Antibody design against a bacterial TetR family transcriptional regulator

The target is a bacterial transcriptional regulator of the TetR family, with this sequence: MPEDSVEHAVGDGLLLLHEDFRNPVLRARGAAWGTVLARALGRPLHADEAEGVRLGCQLARVWQGALVWWAFTREGAPRVALKTALEDWLRTAGY

The starting antibody Fv, with its heavy and light chains each numbered sequentially, is: VH: EVKLVESGGGLVQPGGSRKLSCAASGFFFELFMMAWVRQAPGKGPEWVAFIKPVPTNIYYADTVTGRFTISRENAKNTLYLEMSSLRSEDTAMYYCARAYRFSPGGYFIDYWGQGTSVTVSS VL: DVVMTQTPLSLPVSLGDQASISCRSSQSLVDSDGNTDLHWYLQKPGQSPKLLIYKLSNRFSGVPDRFSGSGSGTDFTLKISRVEAEDLGVYFCSQFWDNRQTFGGGTKLEIK

Predicted starting complex, target first:
């Protein structure tokens, strides 16, 4: 029961990502959400909208990558791993 | 709507200390660069200190280095300025300010608070 | 330190006139990307400064198009094409390069 539930949740998550990439409508929705997120994260960082979106995309990718890496390693709390990665990027980018 | 509200000013004797606070709202404070700028009566503004989202990334005007400390508490959306060894020339209106980057080394201030007055006199 | 010098100290005008305010810097304000680190602020009586123009010529949100900034190198000009009563106050130029900011001494715009 618990083993089935965990295995199904992981498998279902992988299947949903696969379908999102293959389905043009779902892929377009994912891209739209990514653009909204990048603009929201980038707006504080830079006065030029285009540069703000570029930096916001970088920050969003760092956040997502840190979450995926935490899911593999399970070291510490996930919010600490995310905060550390975001702060490291900010420092490197001159913020 | 961006709001910056300073507090903690008042009358202080020379050599004294004062801690200013700035309550920020209406924006993602933790990702914005912030500054303190002061304006003595009848004079133009004078930049005092600059702090970035990484709170150890800090810069001071030469006139206040070693005497003033800027800090931020991102969880409370609050900017601080601790002032010590105050002199009569520190008498000014102190403004909390939000800064914006437009290039790798270039910035400007887009919003100012209403200010809090600090008077240093015997 | 970058010194910013404004002229004139006071500028009396009639409503509807064009006004020009000059600012000079002690060094070039053009960065390696070609951006110019020159900004203009207006401080109305009893108020804190407010941003008018950033990066030489870009009007901040809500600033009327009668305000324009120009210049090159070390010499800069703020123009108001048709002065209105609400434009009264003190104008400051500023630079904020390399994490350190300086301001001009101000130009008071007065209505005759």
């Amino acid at each position: 029961m618990p083993e089935d539930s965990v295995e199904h949740a992981v498998g279902d998550g992988l299947l949903l990502l696969h379908e999102d990439f293959r389905n043009p409508v779902l892929r377009a929705r994912g891209a739209a959400w990514g653009t909204v997120l990048a603009r929201a994260l980038g707006r504080p960082l830079h006065a030029d909208e285009a540069e703000g979106v570029r930096l916001g995309c970088q920050l969003a990718r760092v956040w997502q990558g840190a979450l995926v890496w935490w899911a593999f390693t399970r070291e510490g709390a996930p919010r600490v791993a995310l905060k550390t990665a975001l702060e490291d990027w900010l420092r490197t980018a001159g913020y | 709507e961006v709001k910056l509200v300073e507090s903690g000013g008042g009358l202080v004797q020379p050599g004294g200390s004062r801690k200013l606070s700035c309550a920020a709202s209406g924006f993602f404070f933790e990702l914005f660069m912030m500054a303190w700028v002061r304006q003595a009566p009848g004079k133009g503004p004078e930049w005092v200190a600059f702090i970035k989202p990484v709170p150890t990334n800090i810069y001071y005007a030469d006139t206040v280095t070693g005497r003033f400390t800027i800090s931020r508490e991102n969880a409370k959306n609050t900017l601080y300025l601790e002032m010590s060894s105050l002199r009569s020339e520190d008498t000014a209106m102190y403004y909390c300010a939000r800064a914006y980057r437009f290039s790798p080394g270039g910035y400007f201030i887009d919003y100012w608070g209403q200010g809090t007055s600090v008077t240093v006199s015997s | 330190d970058v010194v910013m010098t404004q002229t004139p100290l006071s500028l009396p005008v009639s409503l509807g006139d064009q006004a020009s305010i000059s600012c000079r810097s002690s060094q070039s304000l053009v960065d390696s990307d070609g951006n110019t680190d020159l900004h203009w602020y207006l401080q109305k009586p009893g108020q804190s400064p407010k941003l008018l123009i950033y990066k030489l010529s870009n009007r901040f949100s809500g600033v009327p198009d009668r305000f324009s900034g120009s210049g090159s190198g070390t010499d800069f000009t703020l123009k108001i094409s048709r002065v209105e009563a609400e434009d009264l106050g003190v104008y400051f130029c500023s630079q904020f390069w390399d994490n350190r900011q300086t301001f001009g001494g101000g130009t008071k715009l007065e209505i005759k």

Every structure here, and every gain, loss or tie in binding, is computed rather than measured.

Round 1. The predicted change in binding for heavy p.Tyr100Gln is an increase. Tyr100, in CDR-H3, hydrogen-bonds to the backbone of target Arg43 and lies against Arg43, Pro44, His46 and Ala47. Glutamine keeps only the hydrogen bond and the Ala47 contact. Meanwhile, heavy Leu31 reaches target Leu90, and heavy Arg101 leaves target His46. A slimmer polar side chain may supply the useful bond while letting neighbouring loops settle. This variant becomes the running best.

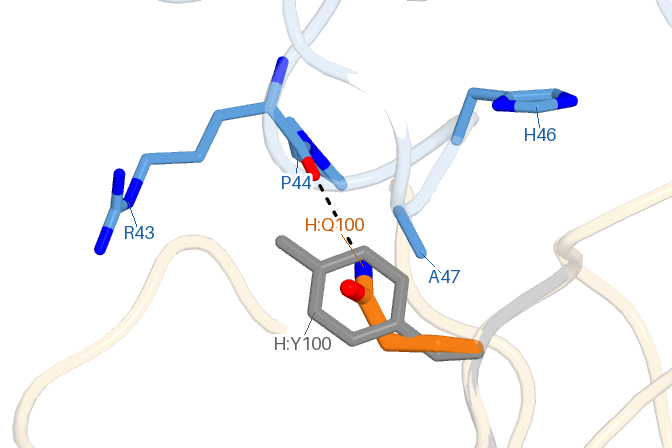
Heavy p.Tyr100Gln beside target Arg43, Pro44, His46 and Ala47, with the old side chain gray, the new one orange and target residues blue. Only one of the repeated predictions is pictured each time, with dashes for its possible hydrogen bonds; the text follows the consensus of the predictions, so the two can differ.

Round 2. The heavy p.Phe102Ser/p.Tyr107Pro variant is predicted to bind the target far worse. Both CDR-H3 rings sit at the fringe, Phe102 grazing target His46 and Ala47, and Tyr107 grazing target Gly94. The variant cannot be placed reliably on the target, which such light contacts hardly explain. Removing the rings and adding a restrictive proline may reshape the loop. Neither edit is kept.

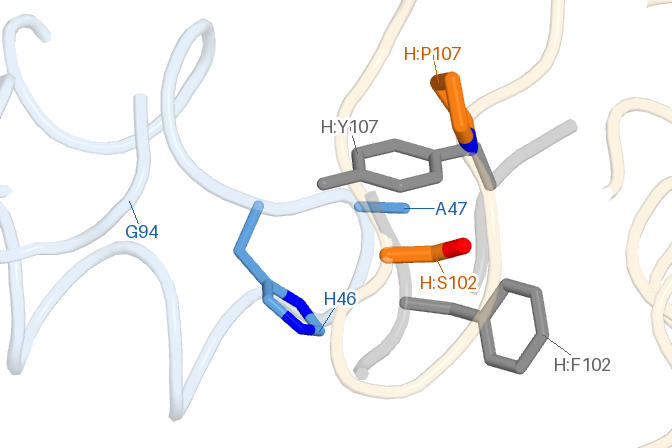
Heavy p.Phe102Ser/p.Tyr107Pro with target His46, Ala47 and Gly94.

Round 3. With heavy p.Phe102Tyr/p.Phe108Tyr, predicted target binding is greatly diminished. Phe102 lies at the edge of target His46 and Ala47, while Phe108 rests on Ala47. Each ring gains only a hydroxyl, yet no dependable complex emerges. A buried hydroxyl needs room and a hydrogen-bond partner, and one or both sites may lack them. Both phenylalanines stay.

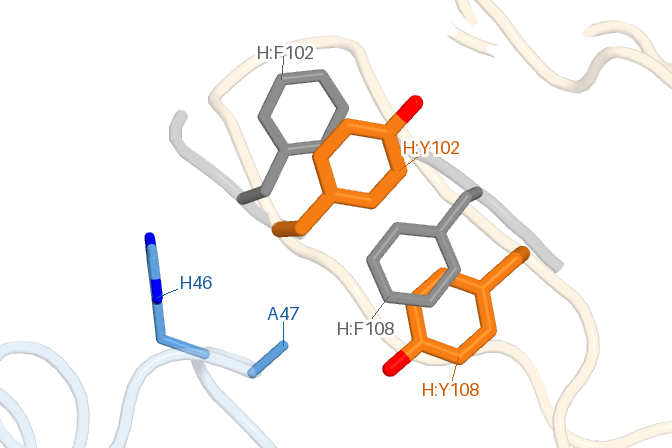
Heavy p.Phe102Tyr/p.Phe108Tyr near target His46 and Ala47.

Round 4. Relative to the running best, heavy p.Leu31Val/p.Pro53Met is expected to bind far worse. Leu31 in CDR-H1 fits against target Leu41, Pro44 and Leu90, and Pro53 in CDR-H2 meets target Tyr95. The variant's binding position is uncertain. Valine may be too short for that hydrophobic patch, or methionine too long for proline's place; the pair cannot tell us which. Both edits are dropped.

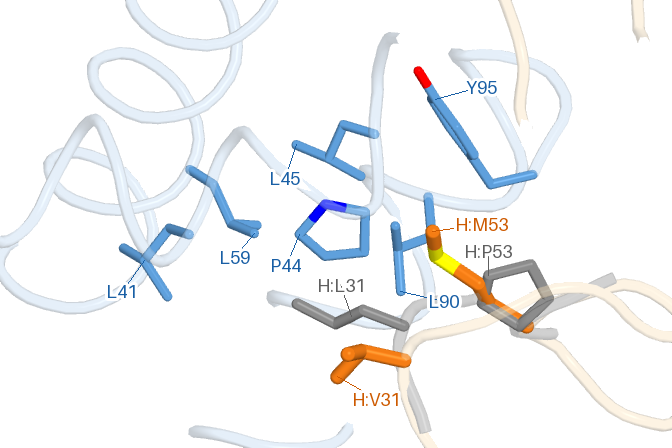
Heavy p.Leu31Val/p.Pro53Met with target Leu41, Pro44, Leu90 and Tyr95.

Round 5. For heavy p.Phe28Leu, the predicted change in binding is essentially none. The CDR-H1 phenylalanine only brushes target Pro44, whereas leucine settles against it. Either nonpolar side chain seems acceptable here, and the closer contact brings no clear advantage. The running best keeps Phe28.

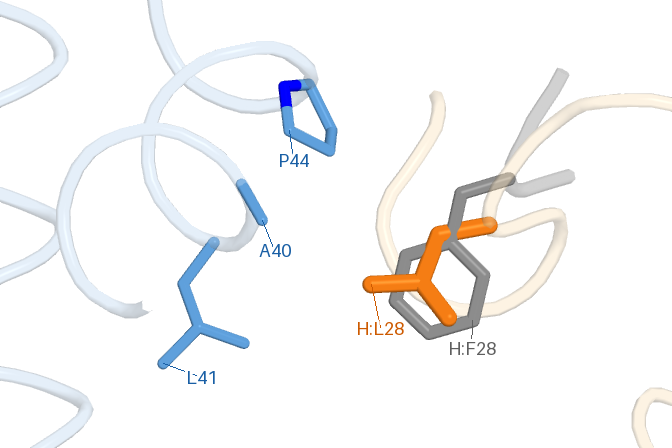
Heavy p.Phe28Leu near target Ala40, Leu41 and Pro44.

Round 6. The heavy p.Glu30Phe variant is predicted to bind the target worse. Neither glutamate nor phenylalanine makes lasting contact with the target from this CDR-H1 position, and heavy Lys52 loses its hydrogen bond to the backbone of target Gly94. The edit may be costly because it replaces a readily solvated charge with a ring that finds no partner. It is set aside.

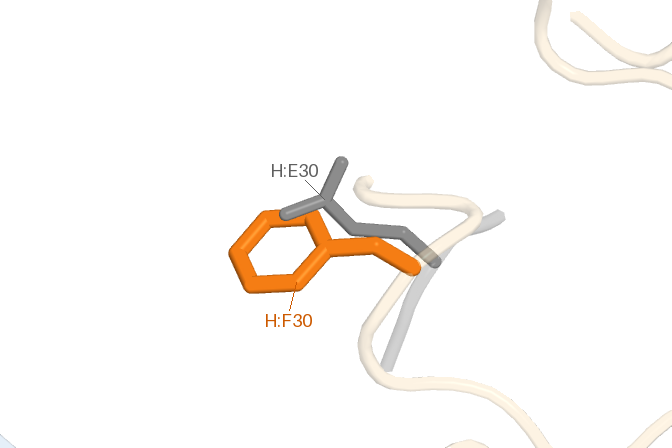
Heavy p.Glu30Phe, with no target residue near enough to be drawn.

Round 7. With heavy p.Phe32Ser/p.Pro53Val/p.Gln100Val, predicted target binding is roughly preserved. Serine at 32 gives up most of phenylalanine's contact with target Pro44. Val53 keeps proline's contact with target Tyr95 and adds Leu90, which heavy Leu31 releases. It also forms a backbone hydrogen bond with Tyr95; unlike proline, valine has an amide hydrogen to offer. Val100 loses the bond to target Arg43 but lies against His46 and Ala47. Gains and losses may cancel, and the running best stands.

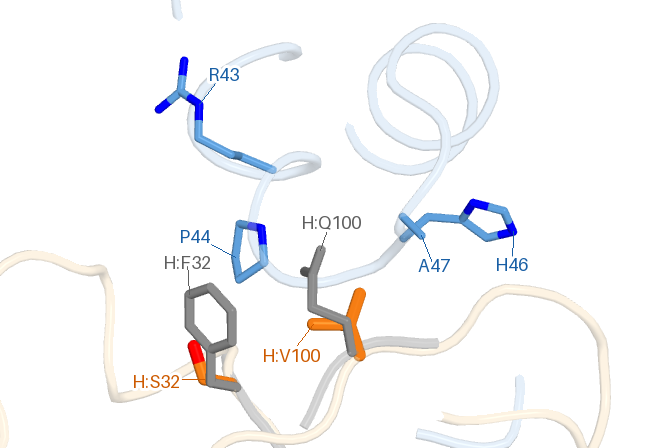
Heavy p.Phe32Ser/p.Gln100Val with target Arg43, Pro44, His46 and Ala47.

Round 8. Relative to the running best, heavy p.Arg101Val is expected to bind far worse. This CDR-H3 arginine pairs its backbone with that of target Ala47, hydrogen-bonds to the Ala93 backbone and to Tyr95, and also lies against Tyr95. With valine, no reliable complex is found. Because the edit comes alone, it points directly to Arg101, whose long, polar-tipped side chain probably bridges these stretches of the target as valine cannot. Arginine stays.

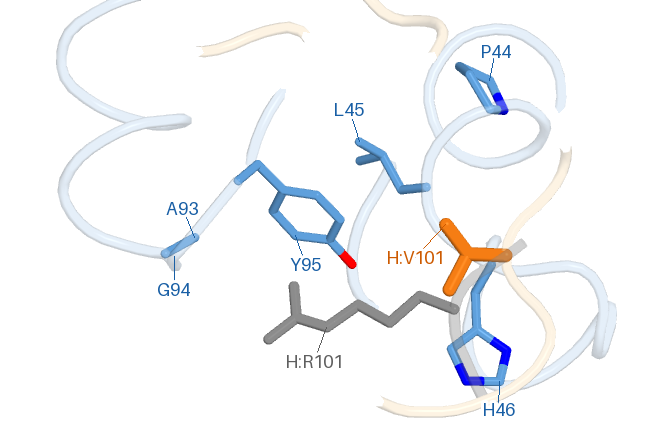
Heavy p.Arg101Val near target His46, Ala93, Gly94 and Tyr95.

Round 9. The predicted change in binding for heavy p.Phe32Leu is a decrease. Leucine touches target Pro44 just as phenylalanine does. Elsewhere, heavy Pro53 gains target Leu90, while heavy Lys52 loses its bond to the Gly94 backbone. The unchanged local contact does not explain the decline, though a small shift of the loops might. The edit is discarded.

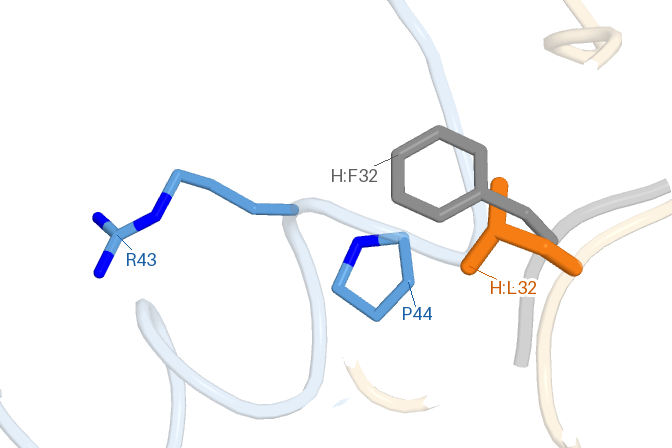
Heavy p.Phe32Leu beside target Arg43 and Pro44.

Round 10. The heavy p.Phe28Leu/p.Phe32Ser/p.Val54Asn variant is predicted to bind the target better. Leu28 lies against target Leu41 and Pro44, improving on phenylalanine's glancing touch, while Ser32 largely withdraws from Pro44. In CDR-H2, Asn54 gives up valine's packing on target Leu90, Arg91 and Tyr95 but retains the backbone hydrogen bond with Tyr95. Heavy Pro53 takes over Leu90 from heavy Leu31. The bond from heavy Lys52 to target Gly94 disappears again, so it is evidently dispensable. Less bulk may let CDR-H1 seat better, though no edit can be credited alone. All three enter the running best.

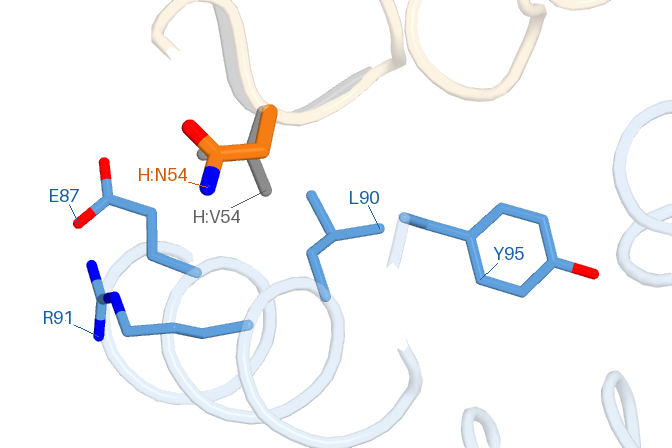
Heavy p.Val54Asn with target Glu87, Leu90, Arg91 and Tyr95.

Round 11. With heavy p.Leu28Phe/p.Asn54Val and light p.Asp33Lys, predicted target binding is about preserved. Phe28 keeps target Pro44 and trades Leu41 for Ala40, and Val54 recovers its packing on target Leu90, Arg91 and Tyr95. Heavy Leu31 regains target Leu90, and heavy Lys52 its bond to Gly94. Light position 33, in CDR-L1, stays clear of the target with either charge. Since two of the previous edits are reversed without evident cost, heavy Ser32 may underlie that gain, but it is not tested alone. The running best is unchanged.

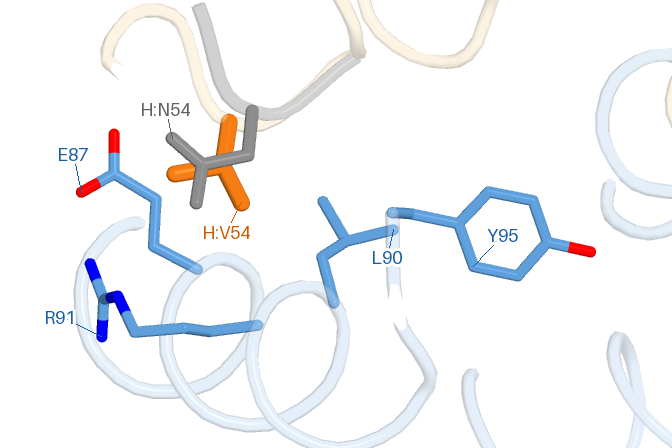
Heavy p.Asn54Val beside target Glu87, Leu90, Arg91 and Tyr95.

Round 12. Relative to the running best, heavy p.Leu31Ser/p.Phe102Ile is expected to bind far worse. Leu31 now nestles among target Leu41, Pro44 and Leu59, while Phe102 still only skims target His46 and Ala47. The variant has no trustworthy placement. Small, polar serine is a poor match for that oily patch, but the lost ring may matter too, since rounds 2 and 3 also alter Phe102 and fare badly. Neither edit is carried forward.

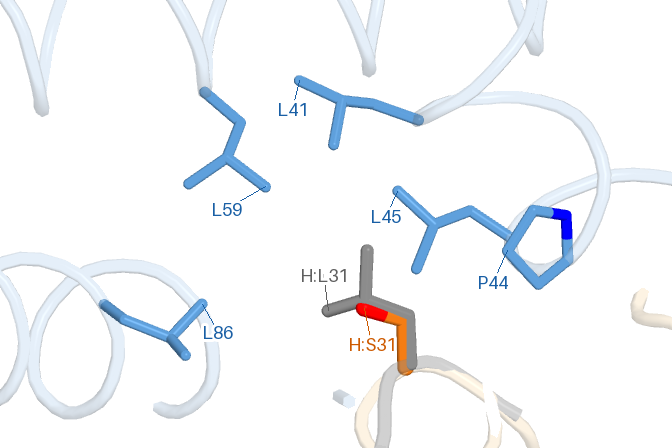
Heavy p.Leu31Ser, laid onto the earlier design's pose, with target Leu41, Pro44, Leu45 and Leu59.

Round 13. For heavy p.Glu30Phe with light p.Arg100Ser, the predicted change in binding is an increase. Glu30 just reaches target Leu86, whereas phenylalanine packs against both Leu86 and Trp63, and heavy Leu31 adds target Leu45. Light position 100, in CDR-L3, has no persistent target contact before or after. The ring that finds nothing in round 6 now has hydrophobic partners, perhaps because the round 10 edits reposition CDR-H1, although the light edit may also help indirectly. Both edits join the running best.

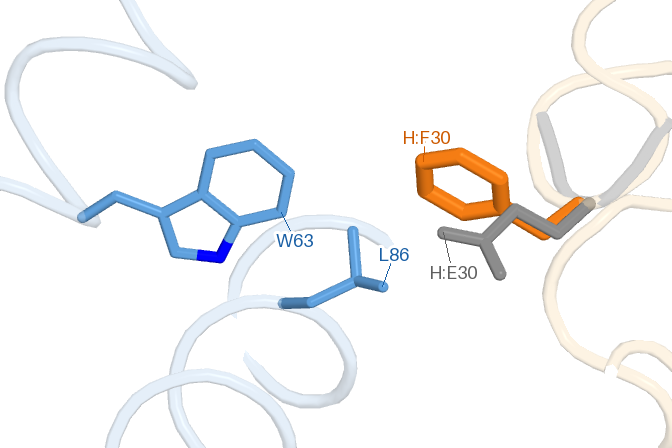
Heavy p.Glu30Phe with target Trp63 and Leu86.

Round 14. The heavy p.Leu31Phe/p.Arg101Glu/p.Phe108Ala variant is predicted to bind the target far worse. Beforehand, Leu31 contacts target Leu41, Pro44, Leu45 and Leu59, Arg101 holds the Ala47 backbone and rests on Tyr95, and Phe108 covers Ala47. Afterwards, no convincing complex forms in the model. A ring at 31 may crowd its patch, glutamate reverses the charge at 101, and alanine at 108 probably leaves a gap. Any of these could be responsible, and none is kept.

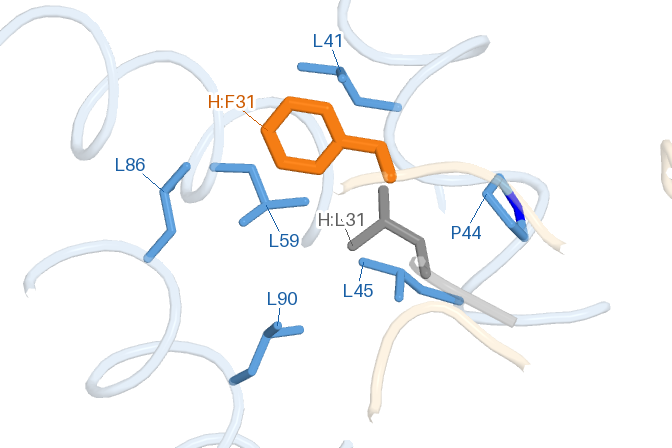
Heavy p.Leu31Phe among target Leu41, Pro44, Leu45 and Leu59.

Round 15. With heavy p.Pro53Ala/p.Asn54Thr/p.Ser103Lys, predicted target binding is greatly diminished. Ala53 keeps proline's contacts with target Leu90 and Tyr95, Thr54 adds a further hydrogen bond to the Tyr95 backbone, and Lys103 in CDR-H3 grazes target His46 as serine does. The backbone of heavy Phe102 gains a bond to His46, and light Lys55 forms a salt bridge with target Asp48. However, heavy Leu31 and Met33 both lose target Leu45. The new polar contacts may be poor compensation for that hydrophobic packing. The running best stands.

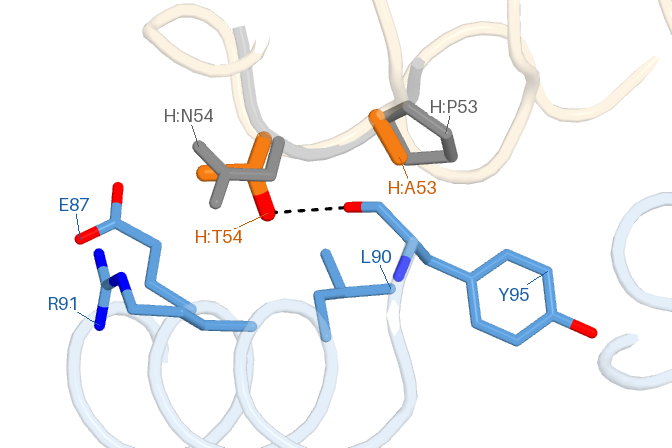
Heavy p.Pro53Ala/p.Asn54Thr with target Leu90, Arg91 and Tyr95.

Round 16. Relative to the running best, heavy p.Lys52Ile/p.Ser103Asp/p.Phe108Trp is expected to bind far worse. Lys52 in CDR-H2 lies along target Tyr95, Ser103 sits at the margin of His46, and Phe108 rests on Ala47. The variant cannot be positioned with confidence. Branched isoleucine may fit poorly where flexible lysine lies, aspartate adds a charge, and tryptophan may be too large, but their effects cannot be separated. All are dropped.

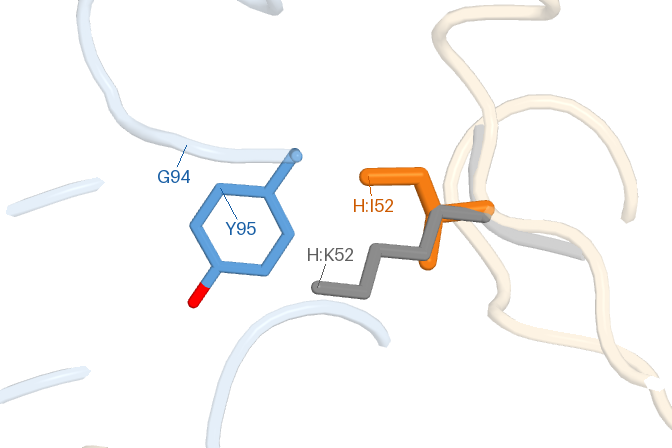
Heavy p.Lys52Ile, laid onto the earlier design's pose, beside target Gly94 and Tyr95.

Round 17. The predicted change in binding for heavy p.Met33Arg/p.Asn54Phe/p.Arg101Ile is a large decrease. Met33 in CDR-H1 spans target Leu45 and Tyr95, Asn54 bonds to the Tyr95 backbone, and Arg101 links Ala47 with Tyr95. The variant yields no reliable complex. Isoleucine at 101 echoes the valine of round 8 and could suffice, though a charge beside target Leu45 or a ring at 54 may add to the damage. None is kept.

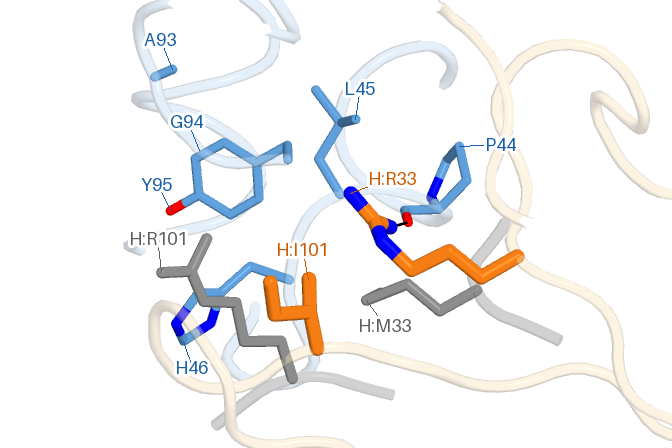
Heavy p.Met33Arg/p.Arg101Ile with target Leu45, His46 and Tyr95.

The best design overall comes from round 13 and carries heavy p.Phe28Leu/p.Glu30Phe/p.Phe32Ser/p.Val54Asn/p.Tyr100Gln with light p.Arg100Ser. It is predicted to bind far better than the starting antibody, with a confidently modelled interface. Its sequence is: VH: EVKLVESGGGLVQPGGSRKLSCAASGFLFFLSMMAWVRQAPGKGPEWVAFIKPNPTNIYYADTVTGRFTISRENAKNTLYLEMSSLRSEDTAMYYCARAQRFSPGGYFIDYWGQGTSVTVSS VL: DVVMTQTPLSLPVSLGDQASISCRSSQSLVDSDGNTDLHWYLQKPGQSPKLLIYKLSNRFSGVPDRFSGSGSGTDFTLKISRVEAEDLGVYFCSQFWDNSQTFGGGTKLEIK

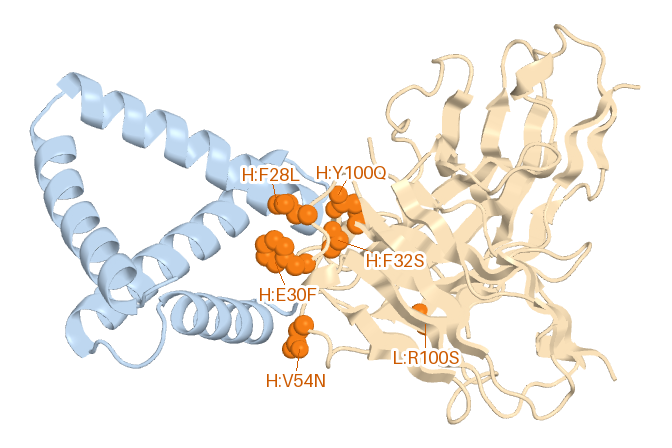
The whole final complex, with the target pale blue, the binder pale orange and side chains that differ from the start as orange spheres.

Against this target, the predictions favor an interface carried by the heavy chain. CDR-H1 supplies nonpolar side chains for the target's helices: Leu28 meets Leu41 and Pro44, Phe30 meets Trp63 and Leu86, Leu31 meets Leu41, Pro44, Leu45 and Leu59, and Met33 meets Leu45. Phenylalanine also serves at heavy 28. The ring at heavy 30 is favored only in a design where it reaches the target, and small serine accompanies it at heavy 32.

Target Tyr95 is the other focus, surrounded by heavy Met33, Lys52, Pro53 and Arg101. Heavy 54 bonds to it through the backbone, with either asparagine or valine acceptable. In CDR-H3, the predictions favor glutamine over tyrosine at 100 for bonding to the backbone of target Arg43, long, positively charged arginine at 101, and phenylalanine at 108 against target Ala47.

The clearest thing to avoid is replacing heavy Arg101. Every variant altering heavy Leu31, Phe102 or Phe108 is also predicted to bind far worse, though always alongside other edits. The predictions also disfavor leucine at heavy 32, and trading the packing on target Leu45 for extra polar contacts.